The target is a GFA family protein from Halomonas.

Target sequence: MPIVFCHCKTCRKAHAAPFAPTAGVLRENFRWIRGEEKLSSFESSQGKLRHFCSVCGTHLVAERPSQPHVILRVATLDEDPGVKPEAHIWSSHDVSWLEYEDVPIYQEWQPNR

Starting minibinder sequence: QPPPERWYIVFIRTPDGTRRVGMAVARTAEEAARLAIEDTKDPAGSEFRVYANASPDGRRVDVVASRVYRVPQ

Computed backbone of the complex, before any changes:
Amino acid sequence: MPIVFCHCKTCRKAHAAPFAPTAGVLRENFRWIRGEEKLSSFESSQGKLRHFCSVCGTHLVAERPSQPHVILRVATLDEDPGVKPEAHIWSSHDVSWLEYEDVPIYQEWQPNR
Amino acid sequence: QPPPERWYIVFIRTPDGTRRVGMAVARTAEEAARLAIEDTKDPAGSEFRVYANASPDGRRVDVVASRVYRVPQ
Repeated sequence: MPIVFCHCKTCRKAHAAPFAPTAGVLRENFRWIRGEEKLSSFESSQGKLRHFCSVCGTHLVAERPSQPHVILRVATLDEDPGVKPEAHIWSSHDVSWLEYEDVPIYQEWQPNR
Repeated sequence: QPPPERWYIVFIRTPDGTRRVGMAVARTAEEAARLAIEDTKDPAGSEFRVYANASPDGRRVDVVASRVYRVPQ
């Protein structure tokens, strides 16, 4: 279950972010334990569904029903047992205007906030 | 008053090394782990690590980075 950073356009638009941390899981190894009734979904591109919580707005899973796996939205996790991020994918869709190298880093609010 | 419900991700490792994932709405990480264990989809000796998703509404919720729970032998 490797983590990759997906820069595709529909990930960027669905999450209002330059990329989405994702992890694929075979359907046989994934289950909803409780709360599936709270989900809503939309088709972000032909054949691709994005499932999110209708109560809190959290995006949880993306999938193509024709594929044997689901894609977890893992952005809030600091650690996944046994795996680390492996790659950036869909760099051809990356935003060209966003670079981090010259942006100051603050551990909390900017000064004088 | 009970804690508010939120989503938890449960990572599961079975004794044979198979990795599974579950998602649960629960009020605590301990409840999410209990629900996963009681689901009976995993063999004795399986390990469960539970993480809370960050709250999208900006409310601070104490997040358990990981805790390991085990199905009794």

Every structure and binding outcome here is a computed prediction, untested by experiment.

Is a variant carrying I9E, T18Y and P56Y predicted to bind more or less avidly than the starting design? Far less avidly, so the start remains the current lead. The variant has no reliable bound pose. The binder's Ile9 rests against the target's Leu77, and a charge may be unwelcome on that greasy surface, though any of the three mutations could be responsible.

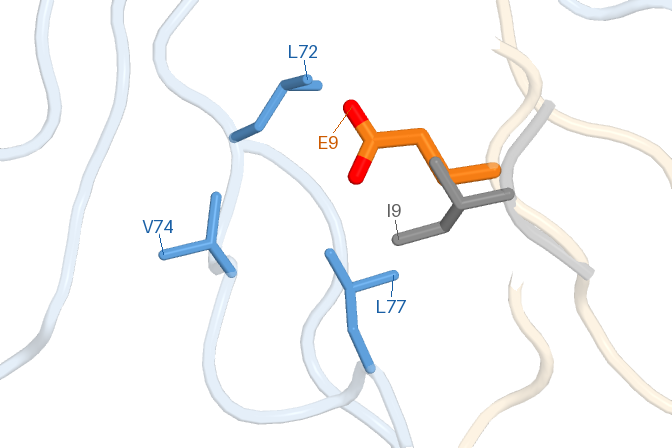
I9E near the target's Leu72, Val74 and Leu77, with the old side chain gray, the new one orange and target residues blue. Each close-up shows one of several predicted models, with close polar atoms joined by dashes; the text follows the consensus of the predictions, so the two can differ.

Do N53S, P56L and V64P strengthen predicted binding? Yes, greatly, and this variant becomes the current lead. On the binder's third strand, Asn53 hydrogen-bonds to the target's Thr76, and the shorter serine bonds to that residue's backbone. In the following loop, Leu56 lies against the target's Lys38 and Val55, where proline made no lasting contact. Position 64 stays off the interface. The serine and leucine are both plausible contributors, but this trial cannot separate them.

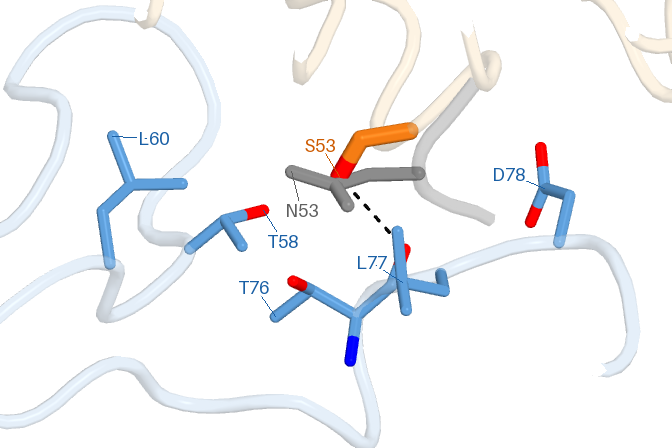
N53S beside the target's Thr76, Leu77 and Asp78.

Would a variant with A26V, Y51F and A54Y be expected to bind better or worse than the current lead? Neither; about the same, and the lead stands. The binder's ring at 51 keeps the target's Glu79 and Pro81 but lets go of Leu77. Position 54 trades the target's Thr58 for Cys56, while position 26 still only grazes its Arg34. Small gains and losses may cancel.

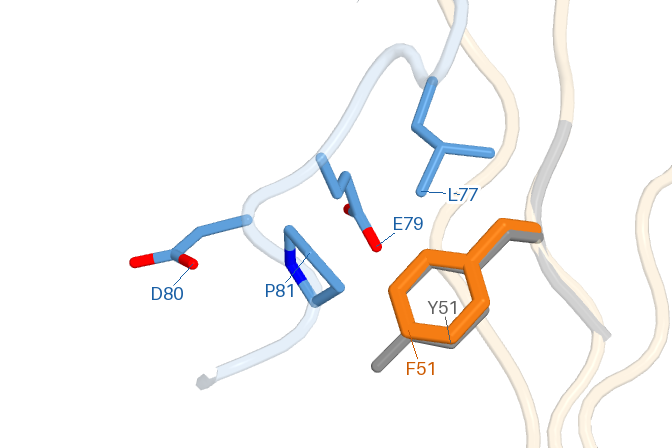
Y51F among the target's Leu77, Glu79, Asp80 and Pro81.

Good or bad for predicted binding: G22L with A65G? Bad. Leucine on the binder's second strand reaches the target's Ile33, which glycine only brushed, but the neighboring Met23 loses its backbone hydrogen bond to the target's Arg34 and its contact with Val61. Perhaps the added bulk disturbs the pairing of the two proteins' strands. Binder position 65 remains marginal.

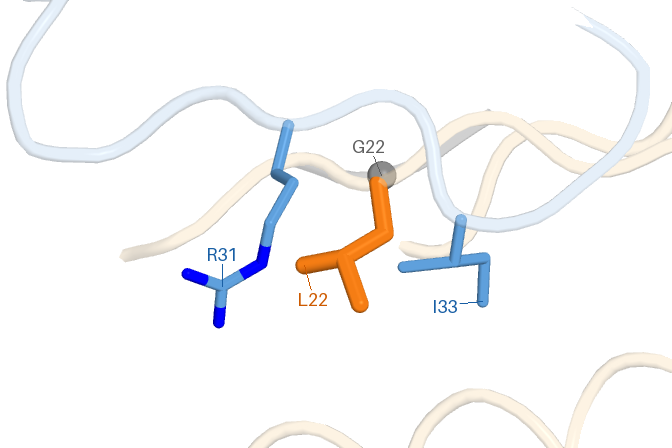
G22L next to the target's Arg31 and Ile33.

With W7T, E31D and S66N, is the modelled binding more or less avid? Far less, and no dependable pose emerges. In the current lead, Trp7 on the first strand nestles among the target's Trp32, Gly35, Leu39, Cys53 and Leu60, a space threonine could hardly fill. The other mutations alter the binder's salt bridge to the target's Arg34 and its hydrogen bonds to Glu79, so the blame may be shared.

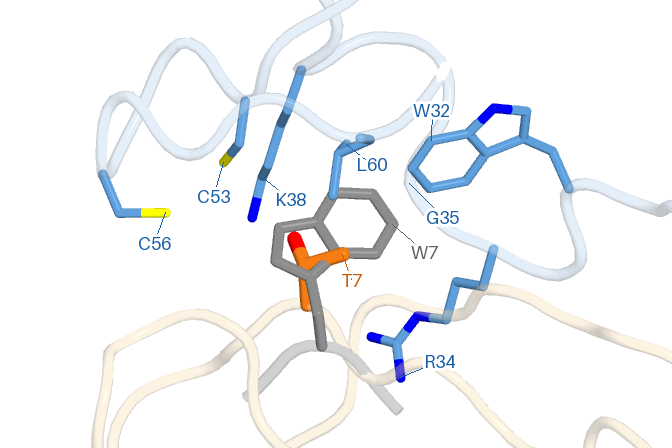
W7T with the target's Trp32, Gly35, Cys53 and Leu60.

Does pairing A24G with Y51P strengthen computed binding? No, it gets weaker. Glycine loosens the binder's contact with the target's Ile33. Where tyrosine covered the target's Leu77, Glu79 and Pro81, proline meets only Glu79, and the binder's Ser53 loses its bond to the backbone of the target's Thr76. Both replacements are poor strand formers, which may compound the lost packing.

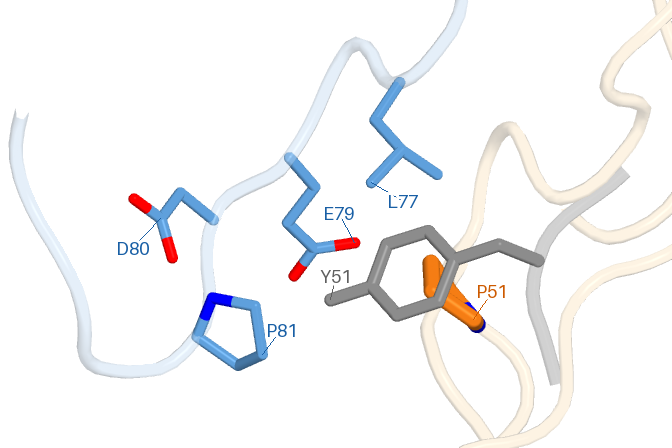
Y51P facing the target's Leu77, Glu79 and Pro81.

Should we expect Y51R and A52V to bind better or worse than the current lead? Worse. Arginine might seem suited to the target's Glu79 and Asp80, yet it scarcely reaches them and gives up the ring's packing. The binder's position 52 also loses its backbone hydrogen bond with the target's Asp78. This patch appears to prefer a flat ring to a complementary charge.

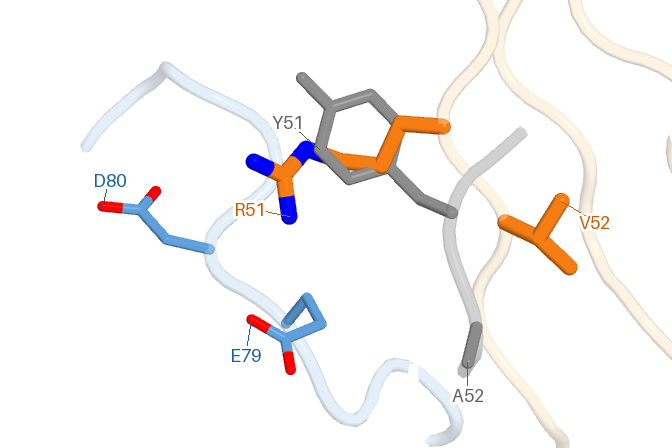
Y51R and A52V near the target's Glu79 and Asp80, with the old binder laid onto the new pose.

Are Y51F and D62P good or bad for predicted binding? Good, and both are carried into the new current lead. The binder's Phe51 retains tyrosine's contacts with the target's Leu77, Glu79 and Pro81, so the hydroxyl seems dispensable. Loop position 62 has no lasting target contact before or after. Proline might stiffen the loop, but the contacts do not explain the gain, and Y51F brought none with its earlier companions.

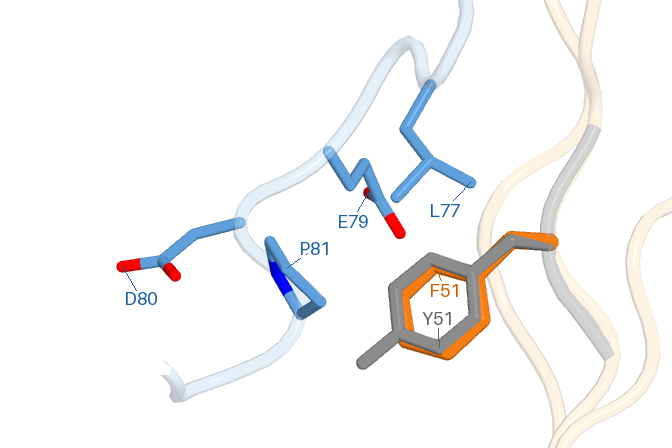
Y51F alongside the target's Leu77, Glu79, Asp80 and Pro81.

Is a variant with I9V, G22A and R60H predicted to bind more or less avidly? About equally, so the current lead is kept. The binder's Val9 still meets the target's Leu77, suggesting that a smaller hydrophobic residue suffices. Ala22 gains the target's Ile33, while His60 merely skims its Thr58. The binder's Met23 loses the same contacts as with G22L, so those losses alone need not be costly.

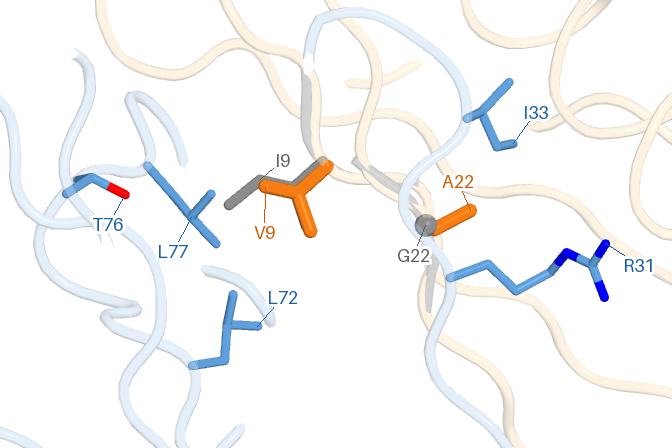
I9V and G22A with the target's Arg31, Ile33 and Leu77.

Do V21P, L35Q and L56F strengthen modelled binding? No, it gets much weaker. The binder's Val21 pairs through its backbone with the target's Asn29 and Arg31. Proline, lacking an amide hydrogen, loses the Asn29 bond, and the packing against the target's Phe30 goes too. Binder Gln35 still touches the target's Arg34, and Phe56 adds its Cys53 and Cys56. Broken strand pairing is a likely cause, though untested alone.

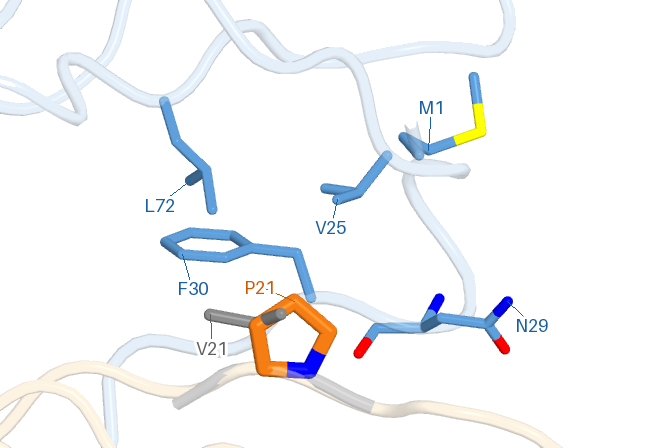
V21P beside the target's Val25, Asn29, Phe30 and Leu72.

Would F11L, E31Y and S53T be predicted to bind better or worse than the current lead? Worse. Leucine at binder position 11 loses the ring's contacts with the target's Met1, Leu77 and Pro81. Tyrosine on the binder's helix forfeits the salt bridge to the target's Arg34, and Thr53 leans on the target's Thr76 and Leu77 without serine's hydrogen bonds. Each mutation removes something, so none can be singled out.

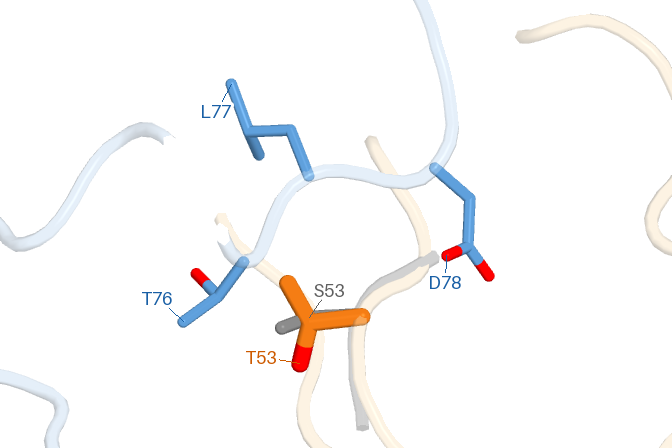
S53T near the target's Thr76, Leu77 and Asp78.

Good or bad for computed binding: W7Y with L56M? Very bad. The binder's Tyr7 gains a hydrogen bond to the backbone of the target's Gly35 but loses contact with Trp32. Binder Met56 keeps leucine's partners and adds the target's Cys53. The new contacts may be poor compensation for tryptophan's broad double ring.

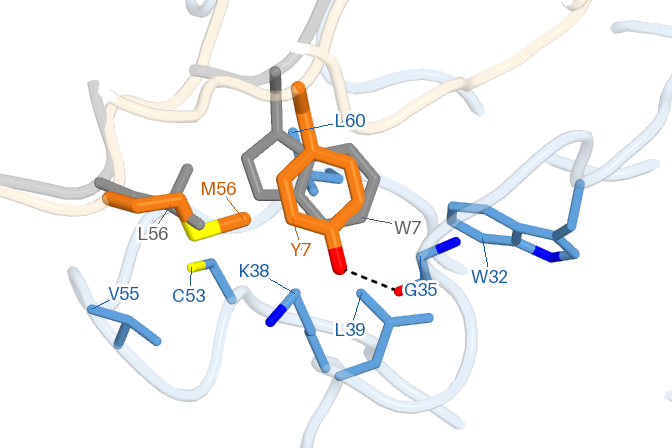
W7Y and L56M among the target's Trp32, Gly35, Lys38, Cys53 and Val55.

With W7F and A54V, is predicted binding more or less avid? Far less. The binder's Phe7 holds the target's Leu39, Cys53 and Leu60 but misses Trp32 and Gly35. Binder Val54 adds the target's Cys56, while Leu56 slips off its Val55. Threonine, tyrosine and phenylalanine at 7 have all accompanied large losses, pointing to a need for tryptophan, although none was tried alone.

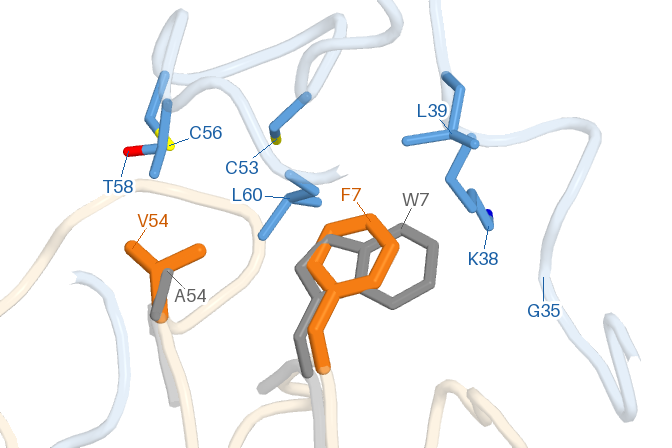
W7F and A54V with the target's Leu39, Cys53, Cys56, Thr58 and Leu60.

Do I9K and A24M strengthen the expected binding? No, it falls sharply, and no trustworthy pose is found. Either charge at binder position 9 has now coincided with this result, while valine was tolerated, suggesting that the target's Leu77 needs a nonpolar partner. Methionine may also crowd the spot where the binder's Ala24 meets the target's Ile33.

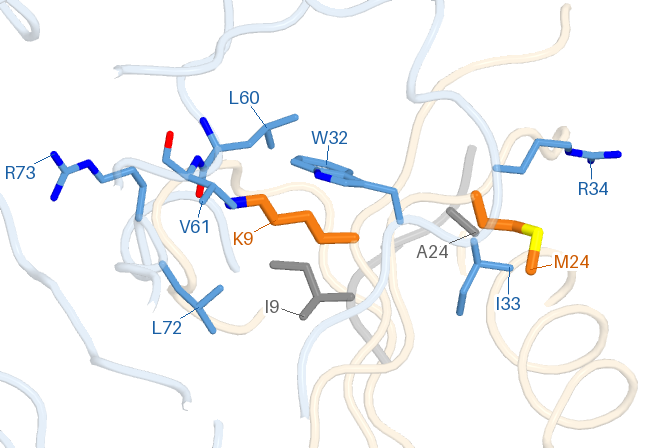
I9K and A24M near the target's Ile33, Arg34 and Leu72, with the variant laid onto the earlier design's pose.

Would R20N with A24Q be modelled as binding better or worse than the current lead? Much worse. The binder's Arg20 hydrogen-bonds to the target's Asn29, which the shorter asparagine hardly reaches. Binder Gln24 spreads across the target's Ile33 and Arg34, but Met23 next to it loses its backbone bond to that arginine. The paired strands seem weakened at two places.

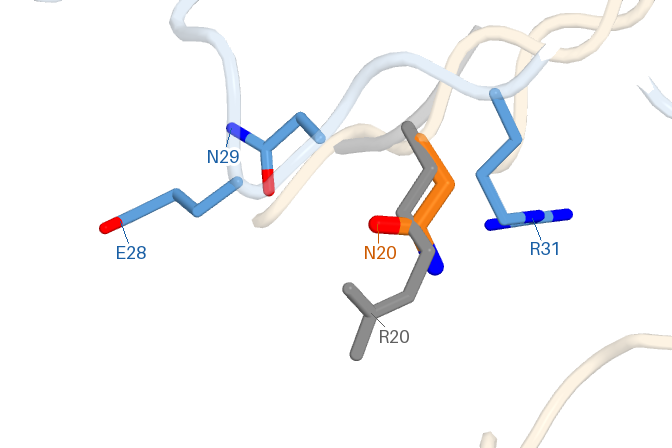
R20N beside the target's Glu28, Asn29 and Arg31.

Are R6V, R20Y and A24Q good or bad for predicted binding? Bad. The binder's Tyr20 exchanges the target's Asn29 for packing on Arg31, Gln24 behaves as before, and position 6 loses a faint contact with the target's Asp78. A new salt bridge from the binder's Arg67 to the target's Glu79 may soften the loss. Since this trial and the previous one both include A24Q, the importance of Arg20 remains uncertain.

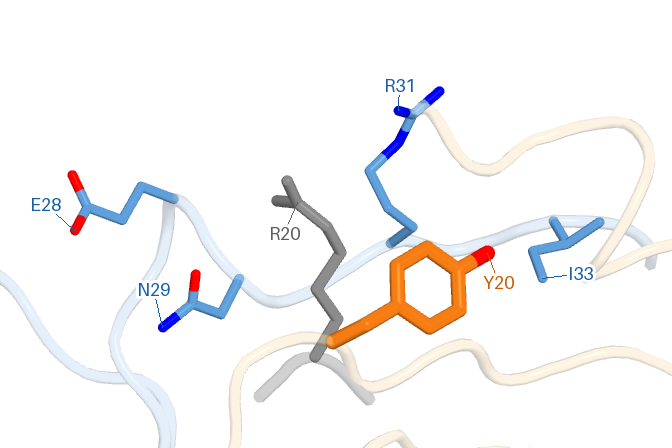
R20Y near the target's Glu28, Asn29, Arg31 and Ile33.

Is a variant with V21S and D39W expected to bind more or less avidly? Less avidly. The binder's Ser21 preserves the backbone pairing but gives up valine's packing on the target's Val25, Phe30 and Leu72. On the binder's helix, Trp39 lies against the target's Arg31 in place of aspartate's salt bridge. Backbone bonds apparently cannot make up for these side-chain losses.

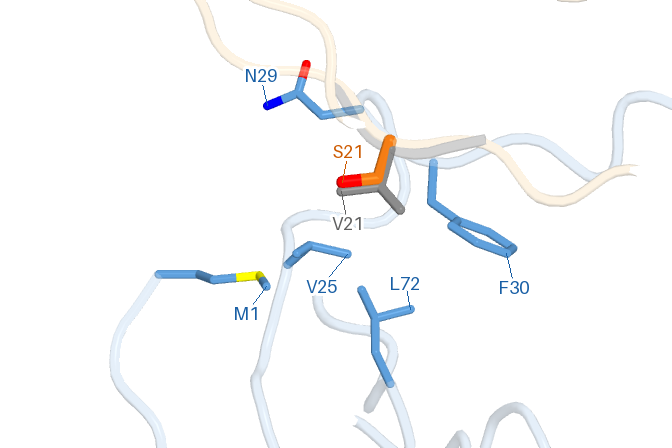
V21S facing the target's Val25, Asn29, Phe30 and Leu72.

Do V25T and S53R strengthen predicted binding? No, it becomes much weaker. The binder's Thr25 keeps its backbone bonds to the target's Arg34 but loses Lys38. Binder Arg53 forfeits serine's hydrogen bonds to the target's Thr76, and nearby Ala54 and Leu56 shed contacts too. Arginine is probably too large here, though threonine may share the blame.

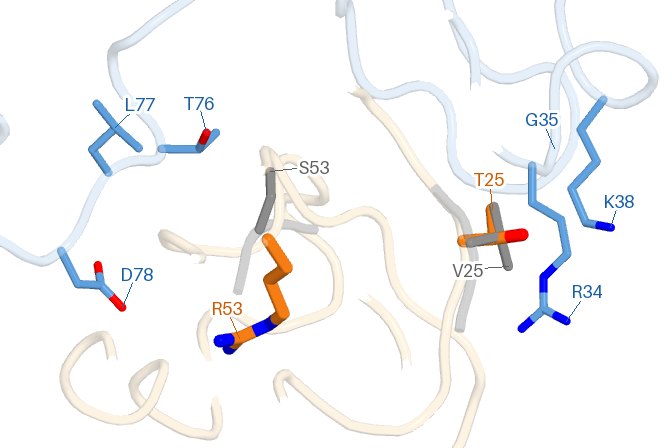
V25T and S53R with the target's Arg34, Lys38, Thr76 and Asp78.

The best design overall carries Y51F, N53S, P56L, D62P and V64P. It is predicted to bind far better than the start, with a confidently modelled interface.

Final sequence: QPPPERWYIVFIRTPDGTRRVGMAVARTAEEAARLAIEDTKDPAGSEFRVFASASLDGRRVPVPASRVYRVPQ

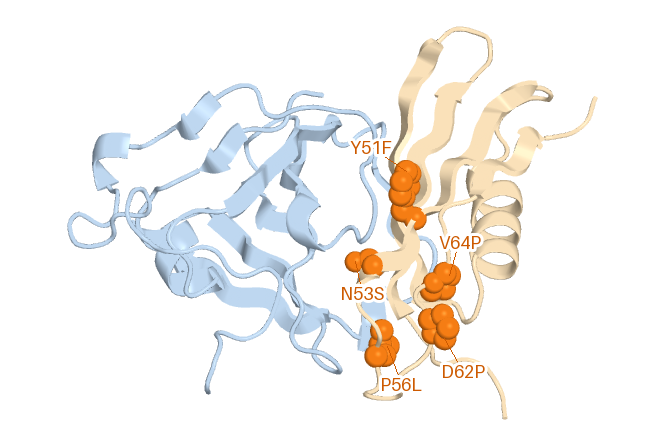
The final complex, with the target pale blue, the binder pale orange and side chains that differ from the start as orange spheres.

Because mutations came in groups, preferences at single positions are inferences. The predictions favor a binder whose second strand pairs with the target from Asn29 to Arg34, with hydrophobic Val21, Met23 and Val25, small residues at 22 and 24, and perhaps Arg20. They favor tryptophan at binder position 7 against the target's Trp32 and Leu60, and a nonpolar residue at 9 with aromatic rings at 11 and 51 around the target's Leu77 and Pro81.

At the edges, they favor the binder's Ser53 bonding to the target's Thr76, Leu56 against its Lys38 and Val55, and acidic residues at binder positions 31 and 39 facing the target's Arg34 and Arg31. They disfavor charge at binder position 9, anything smaller at 7, bulk at 24 or 53, and proline in the contacting strands.